# Minibinder mutations at the surface of an F420-dependent oxidoreductase

## The target and its site

The target was a TIGR03667 family PPOX class F420-dependent oxidoreductase from a Chloroflexota bacterium, possibly a single domain of the protein. The starting design was a 64-residue minibinder. All structures and binding effects were computed, not measured.

Target sequence: MPDITLDTSTERGRHVAARLRGDIVAWLTTVRPDGQPDTVPVWFLWDGATAVIYSRPNQVKLRNVASNPRVSLVVDDTHGGADVIRIEGAAAIDESHPACDASPAYVAKYEAHIIDLGYTLPEFAATYSAPLIITPTKYRT

Starting binder: MYSYEEIVELYHKTRKEYKKQGKRLPASAFLKAMKEAGFDEDPEYAEGIAMMLVAYYGYNQDDD

In silico complex, binder last:
Amino acid sequence: MPDITLDTSTERGRHVAARLRGDIVAWLTTVRPDGQPDTVPVWFLWDGATAVIYSRPNQVKLRNVASNPRVSLVVDDTHGGADVIRIEGAAAIDESHPACDASPAYVAKYEAHIIDLGYTLPEFAATYSAPLIITPTKYRT
Amino acid sequence: MYSYEEIVELYHKTRKEYKKQGKRLPASAFLKAMKEAGFDEDPEYAEGIAMMLVAYYGYNQDDD
Repeated sequence: MPDITLDTSTERGRHVAARLRGDIVAWLTTVRPDGQPDTVPVWFLWDGATAVIYSRPNQVKLRNVASNPRVSLVVDDTHGGADVIRIEGAAAIDESHPACDASPAYVAKYEAHIIDLGYTLPEFAATYSAPLIITPTKYRT
Repeated sequence: MYSYEEIVELYHKTRKEYKKQGKRLPASAFLKAMKEAGFDEDPEYAEGIAMMLVAYYGYNQDDD
């Protein structure tokens, strides 16, 4: 199934792309094997087509995705909900994906925050070693 | 059970205490504080909250 492409030929589409590139936190919803949705905040990197989330191994979100790849990713606004971005997608763990410290874009986006968490970059990458790739199937912008 | 506002208040209280000692608040110390406040039953959510609060209120807000 081909991925849905964000249309950046429009002002709204360019705005959404800029929000996905720049916003630090998104809310990820996954579905437990018993059908219960579960939502957690995550850091994420948008590359124009997919989002990558780096997770500790053996986490609930990873087991949920292994059972049901359907996810929702929401980037909230702080202006009363006028500019909330919702992405429906399919998620998969991709162990061949570059580690976060081998991604210049991820480092540029998160290094200061990684340091604030009390990690060096290599320590963070070794700890948050599971790349969860979200491929959009629908944009609700 | 704690509300988001209670978690944010806990974060700022803990950070102020570390700041009085001339220290930055490490994420591990905040996660410990959350566990002591009753957030130990959902550790993945607690970690996500800590990462979020660090991004919004942490190092980039040094003048508060």

The target's site combined strand residues (W27, V40, P41), loop residues (W43, R56, Y119, Y128) and helical residues (V60, K61, H113, D116, L117, F124). The binder met it mainly through helix 3. Each variant was built from and compared with the reference, the best design up to that point.

## Helices 2 and 3

Our calculations indicated that S28K, E47D and V54F together favored complex formation. Binder K28 reached target Y119, where serine had made no steady contact. D47 preserved the salt bridge to target R56 and hydrogen bond to Y128, while F54 placed a larger hydrophobic surface against valine's former partners, D116 and L117. Added packing may explain the gain, and all three mutations entered the reference.

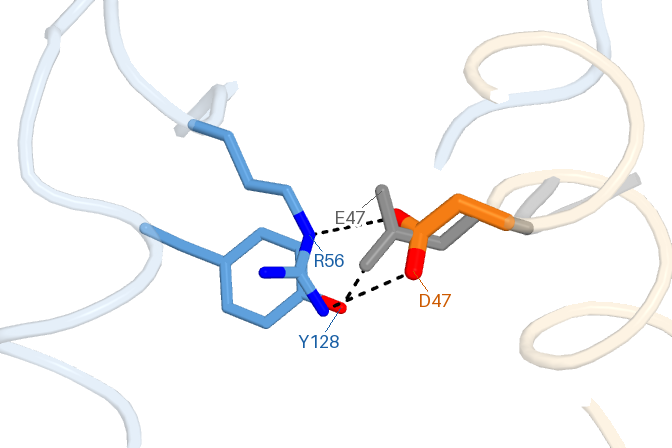
Binder E47D with target R56 and Y128; in close-ups, old side chains are gray, new ones orange and target residues blue. These views use one predicted model apiece and draw its polar contacts as dashes; the text counts only contacts that most of the models share.

The A27R/K28F variant was predicted to lose much of its affinity, and no reliable complex emerged. Binder A27 had lain against target L117, joined to it by a backbone hydrogen bond. Arginine may have been too bulky there, although replacing K28 could also have contributed.

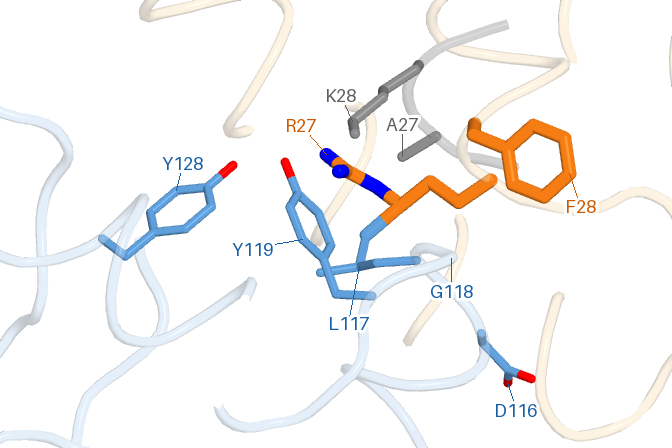
Binder A27R and K28F with target D116, L117, Y119 and Y128.

Variant L31Y/Y59L behaved as a weaker binder in the predictions. Binder position 31 remained marginal to the interface. L59 packed against target A112, H113 and D116 but lacked Y59's backbone hydrogen bond to D116, and binder K28 left target Y119. The new packing apparently did not offset these losses.

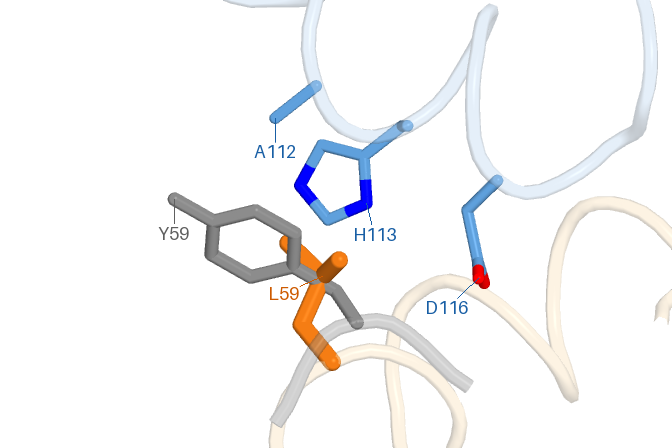
Binder Y59L with target A112, H113 and D116.

After L31F and F54L, computed affinity fell far below that of the reference, and the binder's placement became uncertain. Leucine offered less surface for target D116 and L117, but the even smaller valine had worked in the starting model. A larger residue at binder position 31 may therefore have shared the blame.

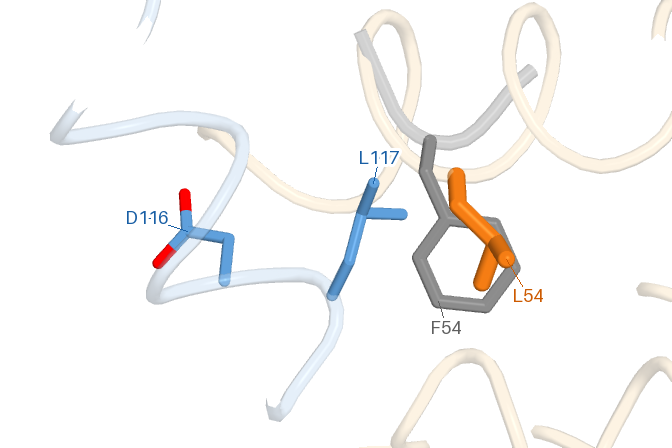
Binder F54L with target D116 and L117.

The modelled grip of the K28F/Y45I/A55I variant was far looser, with no dependable binding mode. Binder Y45 had covered target W27, V40 and P41, a hydrophobic patch suited to a broad ring. A55 had only grazed target I24, W43 and H113, yet may have lacked room for a branched side chain. K28F again removed the lysine beside target Y119.

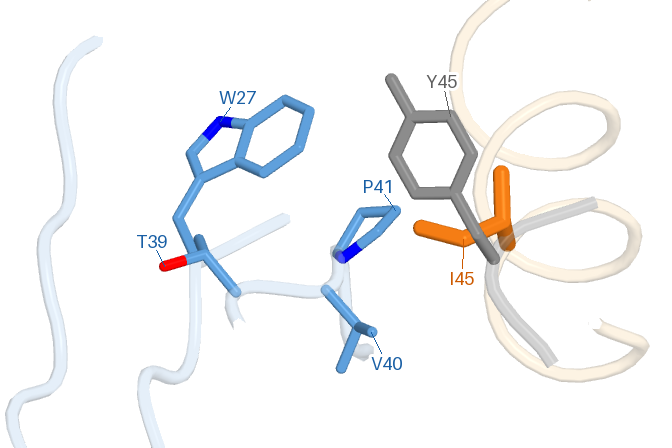
Binder Y45I with target W27, T39, V40 and P41.

Calculations indicated that A50I, F54N and Y59E disfavored complex formation. Binder I50, like alanine, merely brushed target L117, and N54 kept L117 but lost D116. E59 gave up packing on target A112 and the backbone hydrogen bond to D116, an acid likely to repel it. Binder K28 and I49 also lost their packing on target Y119 and P41, respectively.

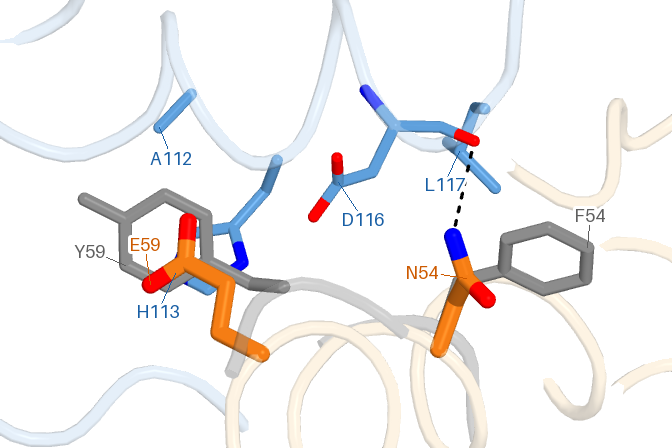
Binder Y59E and F54N with target A112, H113, D116 and L117.

## Charged contacts and flanking loops

The R24F/K28D/F54H variant suffered a large predicted loss of affinity. Binder F24 replaced a salt bridge to target D116 with simple packing, and H54 retained only L117. D28 exchanged packing on target Y119 for a salt bridge to R56, while binder E44 sat near the like-charged target D38. One new ion pair was evidently insufficient compensation.

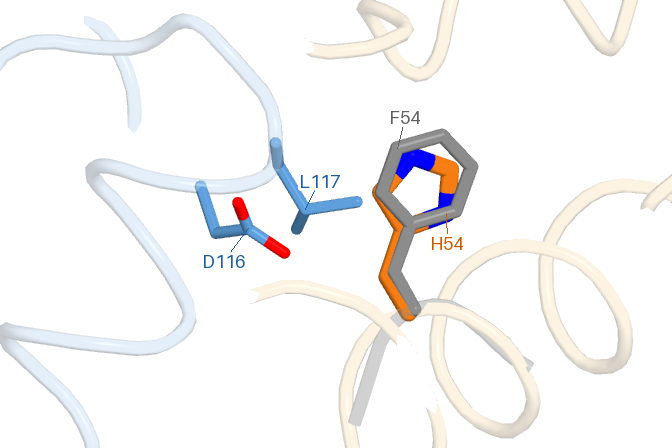
Binder F54H with target D116 and L117.

Variant K32E/E44K/F54V was modelled as a severely compromised binder that could not be placed reliably. Binder E44 had hydrogen-bonded to the backbone of target V60 and K61 and formed a salt bridge with K61. Lysine could neither accept those hydrogen bonds nor complement that charge. This reversal was the likeliest cause, since binder K32 had no steady contact and V54 merely restored the starting residue.

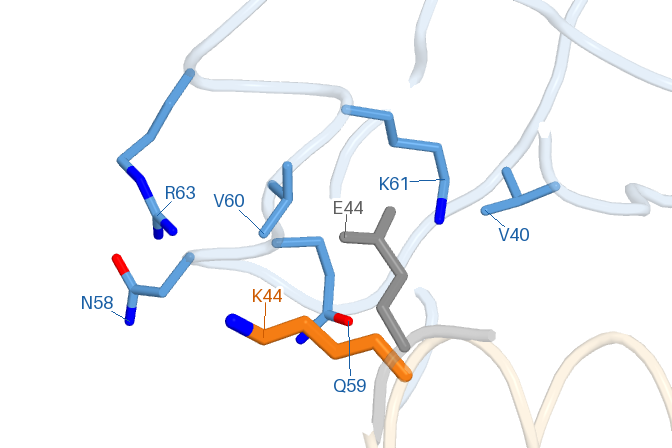
Binder E44K with target V40, Q59, V60 and K61.

After Y2L and G58R, the binder showed a predicted gain in affinity. Binder position 2 stayed off the interface, whereas R58 packed on target H113 and formed a salt bridge with D116, which glycine had scarcely reached. This probably outweighed binder Y59's loss of packing on target A112 and of its hydrogen bond to D116. Both mutations were carried forward.

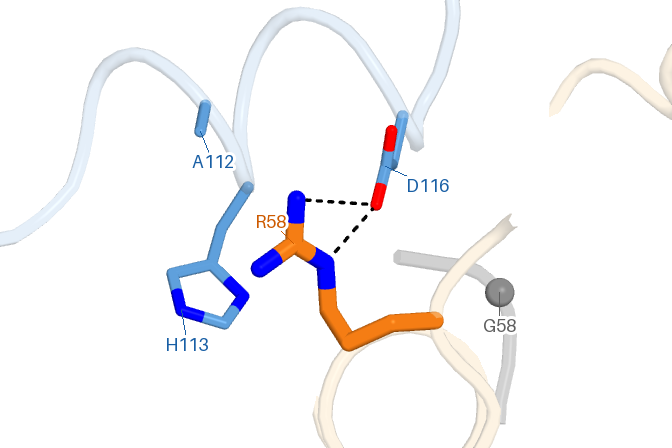
Binder G58R with target A112, H113 and D116.

The computed grip of the A27S/M51F/R58K variant was much looser. Binder S27 added a hydrogen bond to target L117, and K58 kept the D116 salt bridge but lost H113. F51 still packed among target W43, F124 and Y128, but methionine's backbone hydrogen bond to W43 disappeared. Binder Y45 also left target W27 and V40, and F54 left D116, suggesting that the rigid ring at 51 had displaced helix 3.

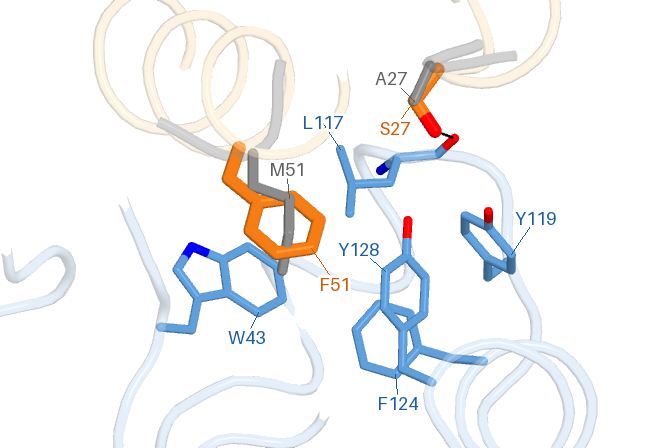
Binder M51F and A27S with target W43, L117, Y119, F124 and Y128.

## The periphery and the contact face

Our calculations indicated that S3T, H12F and D40N were roughly neutral toward complex formation. None of these binder positions contacted the target steadily, before or after mutation, and the reference was retained.

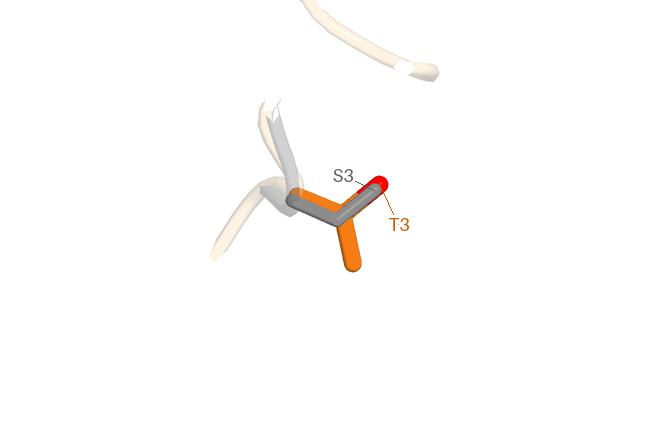
Binder S3T, with no target residue close enough to be drawn.

The P26V/E44R/M51I variant lost a great deal of predicted affinity and yielded no trustworthy complex. Binder P26 had only grazed target L117, though it may have shaped its loop. E44R again put a positive charge where glutamate had paired with target K61, and branched I51 may have fitted poorly among the target's aromatic rings.

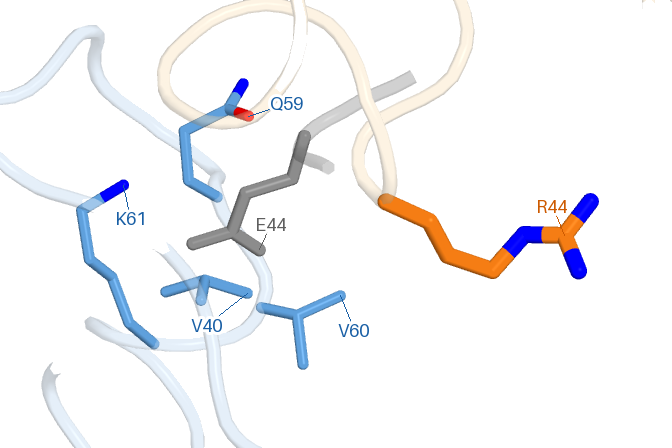
Binder E44R with target V40, Q59, V60 and K61.

Variant H12F/T14S behaved much like the reference in the predictions and was not adopted. Both positions lay in binder helix 1, without steady target contacts.

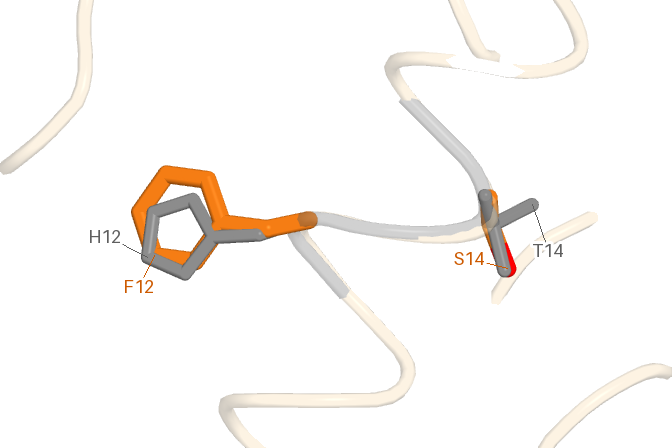
Binder H12F and T14S, with no target residue close enough to be drawn.

After T14S, A33K and Q61E, computed affinity rose above that of the reference, and all three were kept. None of these binder residues engaged the target steadily, so the contacts did not explain the gain.

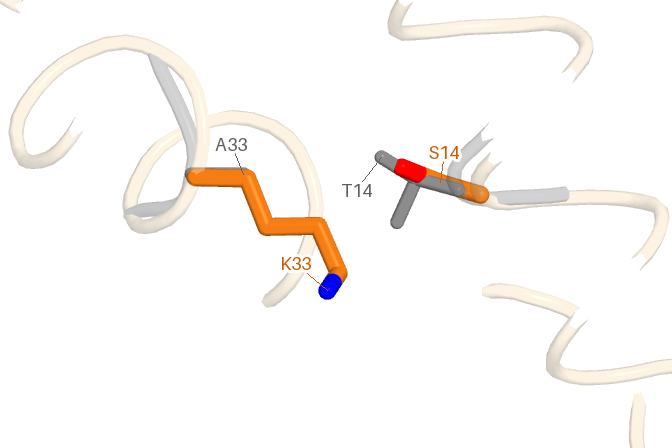
Binder T14S and A33K, with no target residue close enough to be drawn.

The F54Y/R58A variant's predicted grip was far looser. Binder Y54 retained packing on target D116 and L117, but A58 lost arginine's salt bridge to D116 and its packing, which by then covered A112 and H113. Losing arginine was the more visible explanation, although a cost from the added hydroxyl could not be excluded.

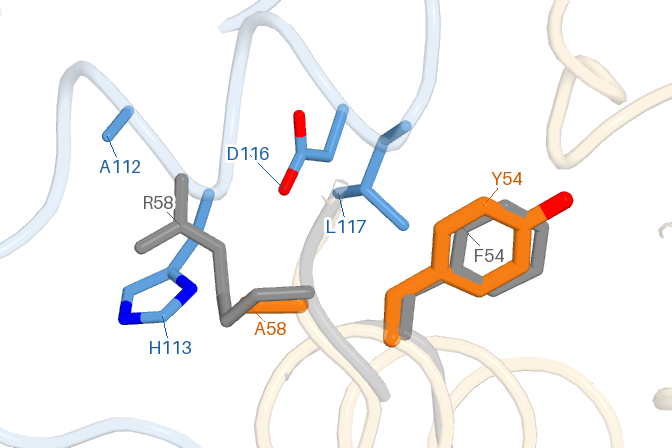
Binder F54Y and R58A with target A112, H113, D116 and L117.

Calculations indicated that M51A, A55L and R58D strongly disfavored complex formation, leaving no credible binding mode. Binder A51 probably vacated the space among target W43, F124 and Y128, while L55 may have crowded I24 and V25. D58 put an acid where arginine had paired with target D116.

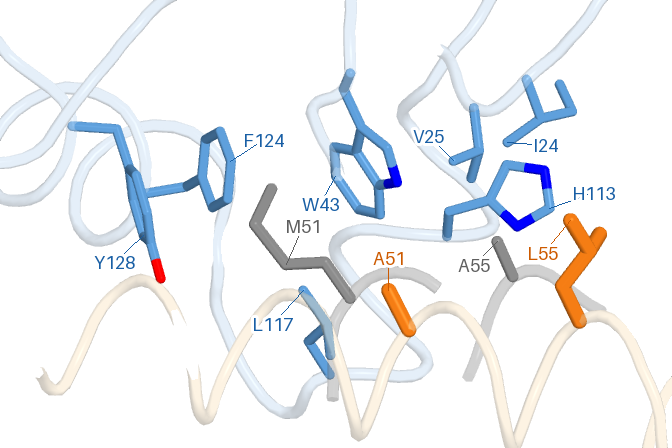
Binder M51A and A55L with target I24, V25, W43, H113, F124 and Y128.

## The final interface

The best design carried Y2L, T14S, S28K, A33K, E47D, V54F, G58R and Q61E. It was predicted to bind far better than the starting design, with a confidently modelled interface.

Final binder: MLSYEEIVELYHKSRKEYKKQGKRLPAKAFLKKMKEAGFDEDPEYADGIAMMLFAYYRYNEDDD

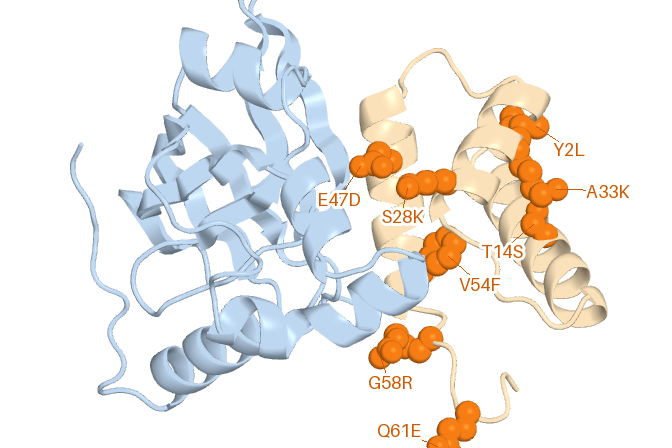
The final complex, with the target pale blue, the binder pale orange and side chains differing from the start as orange spheres.

Because mutations always came in groups, preferences at single positions remained inferences. The predictions favored a hydrophobic face on binder helix 3: aromatic Y45 over target W27, V40 and P41; flexible M51 among W43, F124 and Y128; and F54 against D116 and L117. Binder M52 and Y56, never varied, extended this face to target V25, with Y56 also hydrogen-bonding to D76.

Around that face, the predictions favored complementary charges: acids at binder 44 and 47 for target K61 and R56, and arginines at binder 24 and 58 for target D116. They also favored lysine at binder 28 beside target Y119, tyrosine at 59, and alanine at 27 and 55. The binder changes they argued against were a positive charge at 44, an acid at 58 or 59, polar residues at 54, replacement of M51, and added bulk at 27, 31 or 55.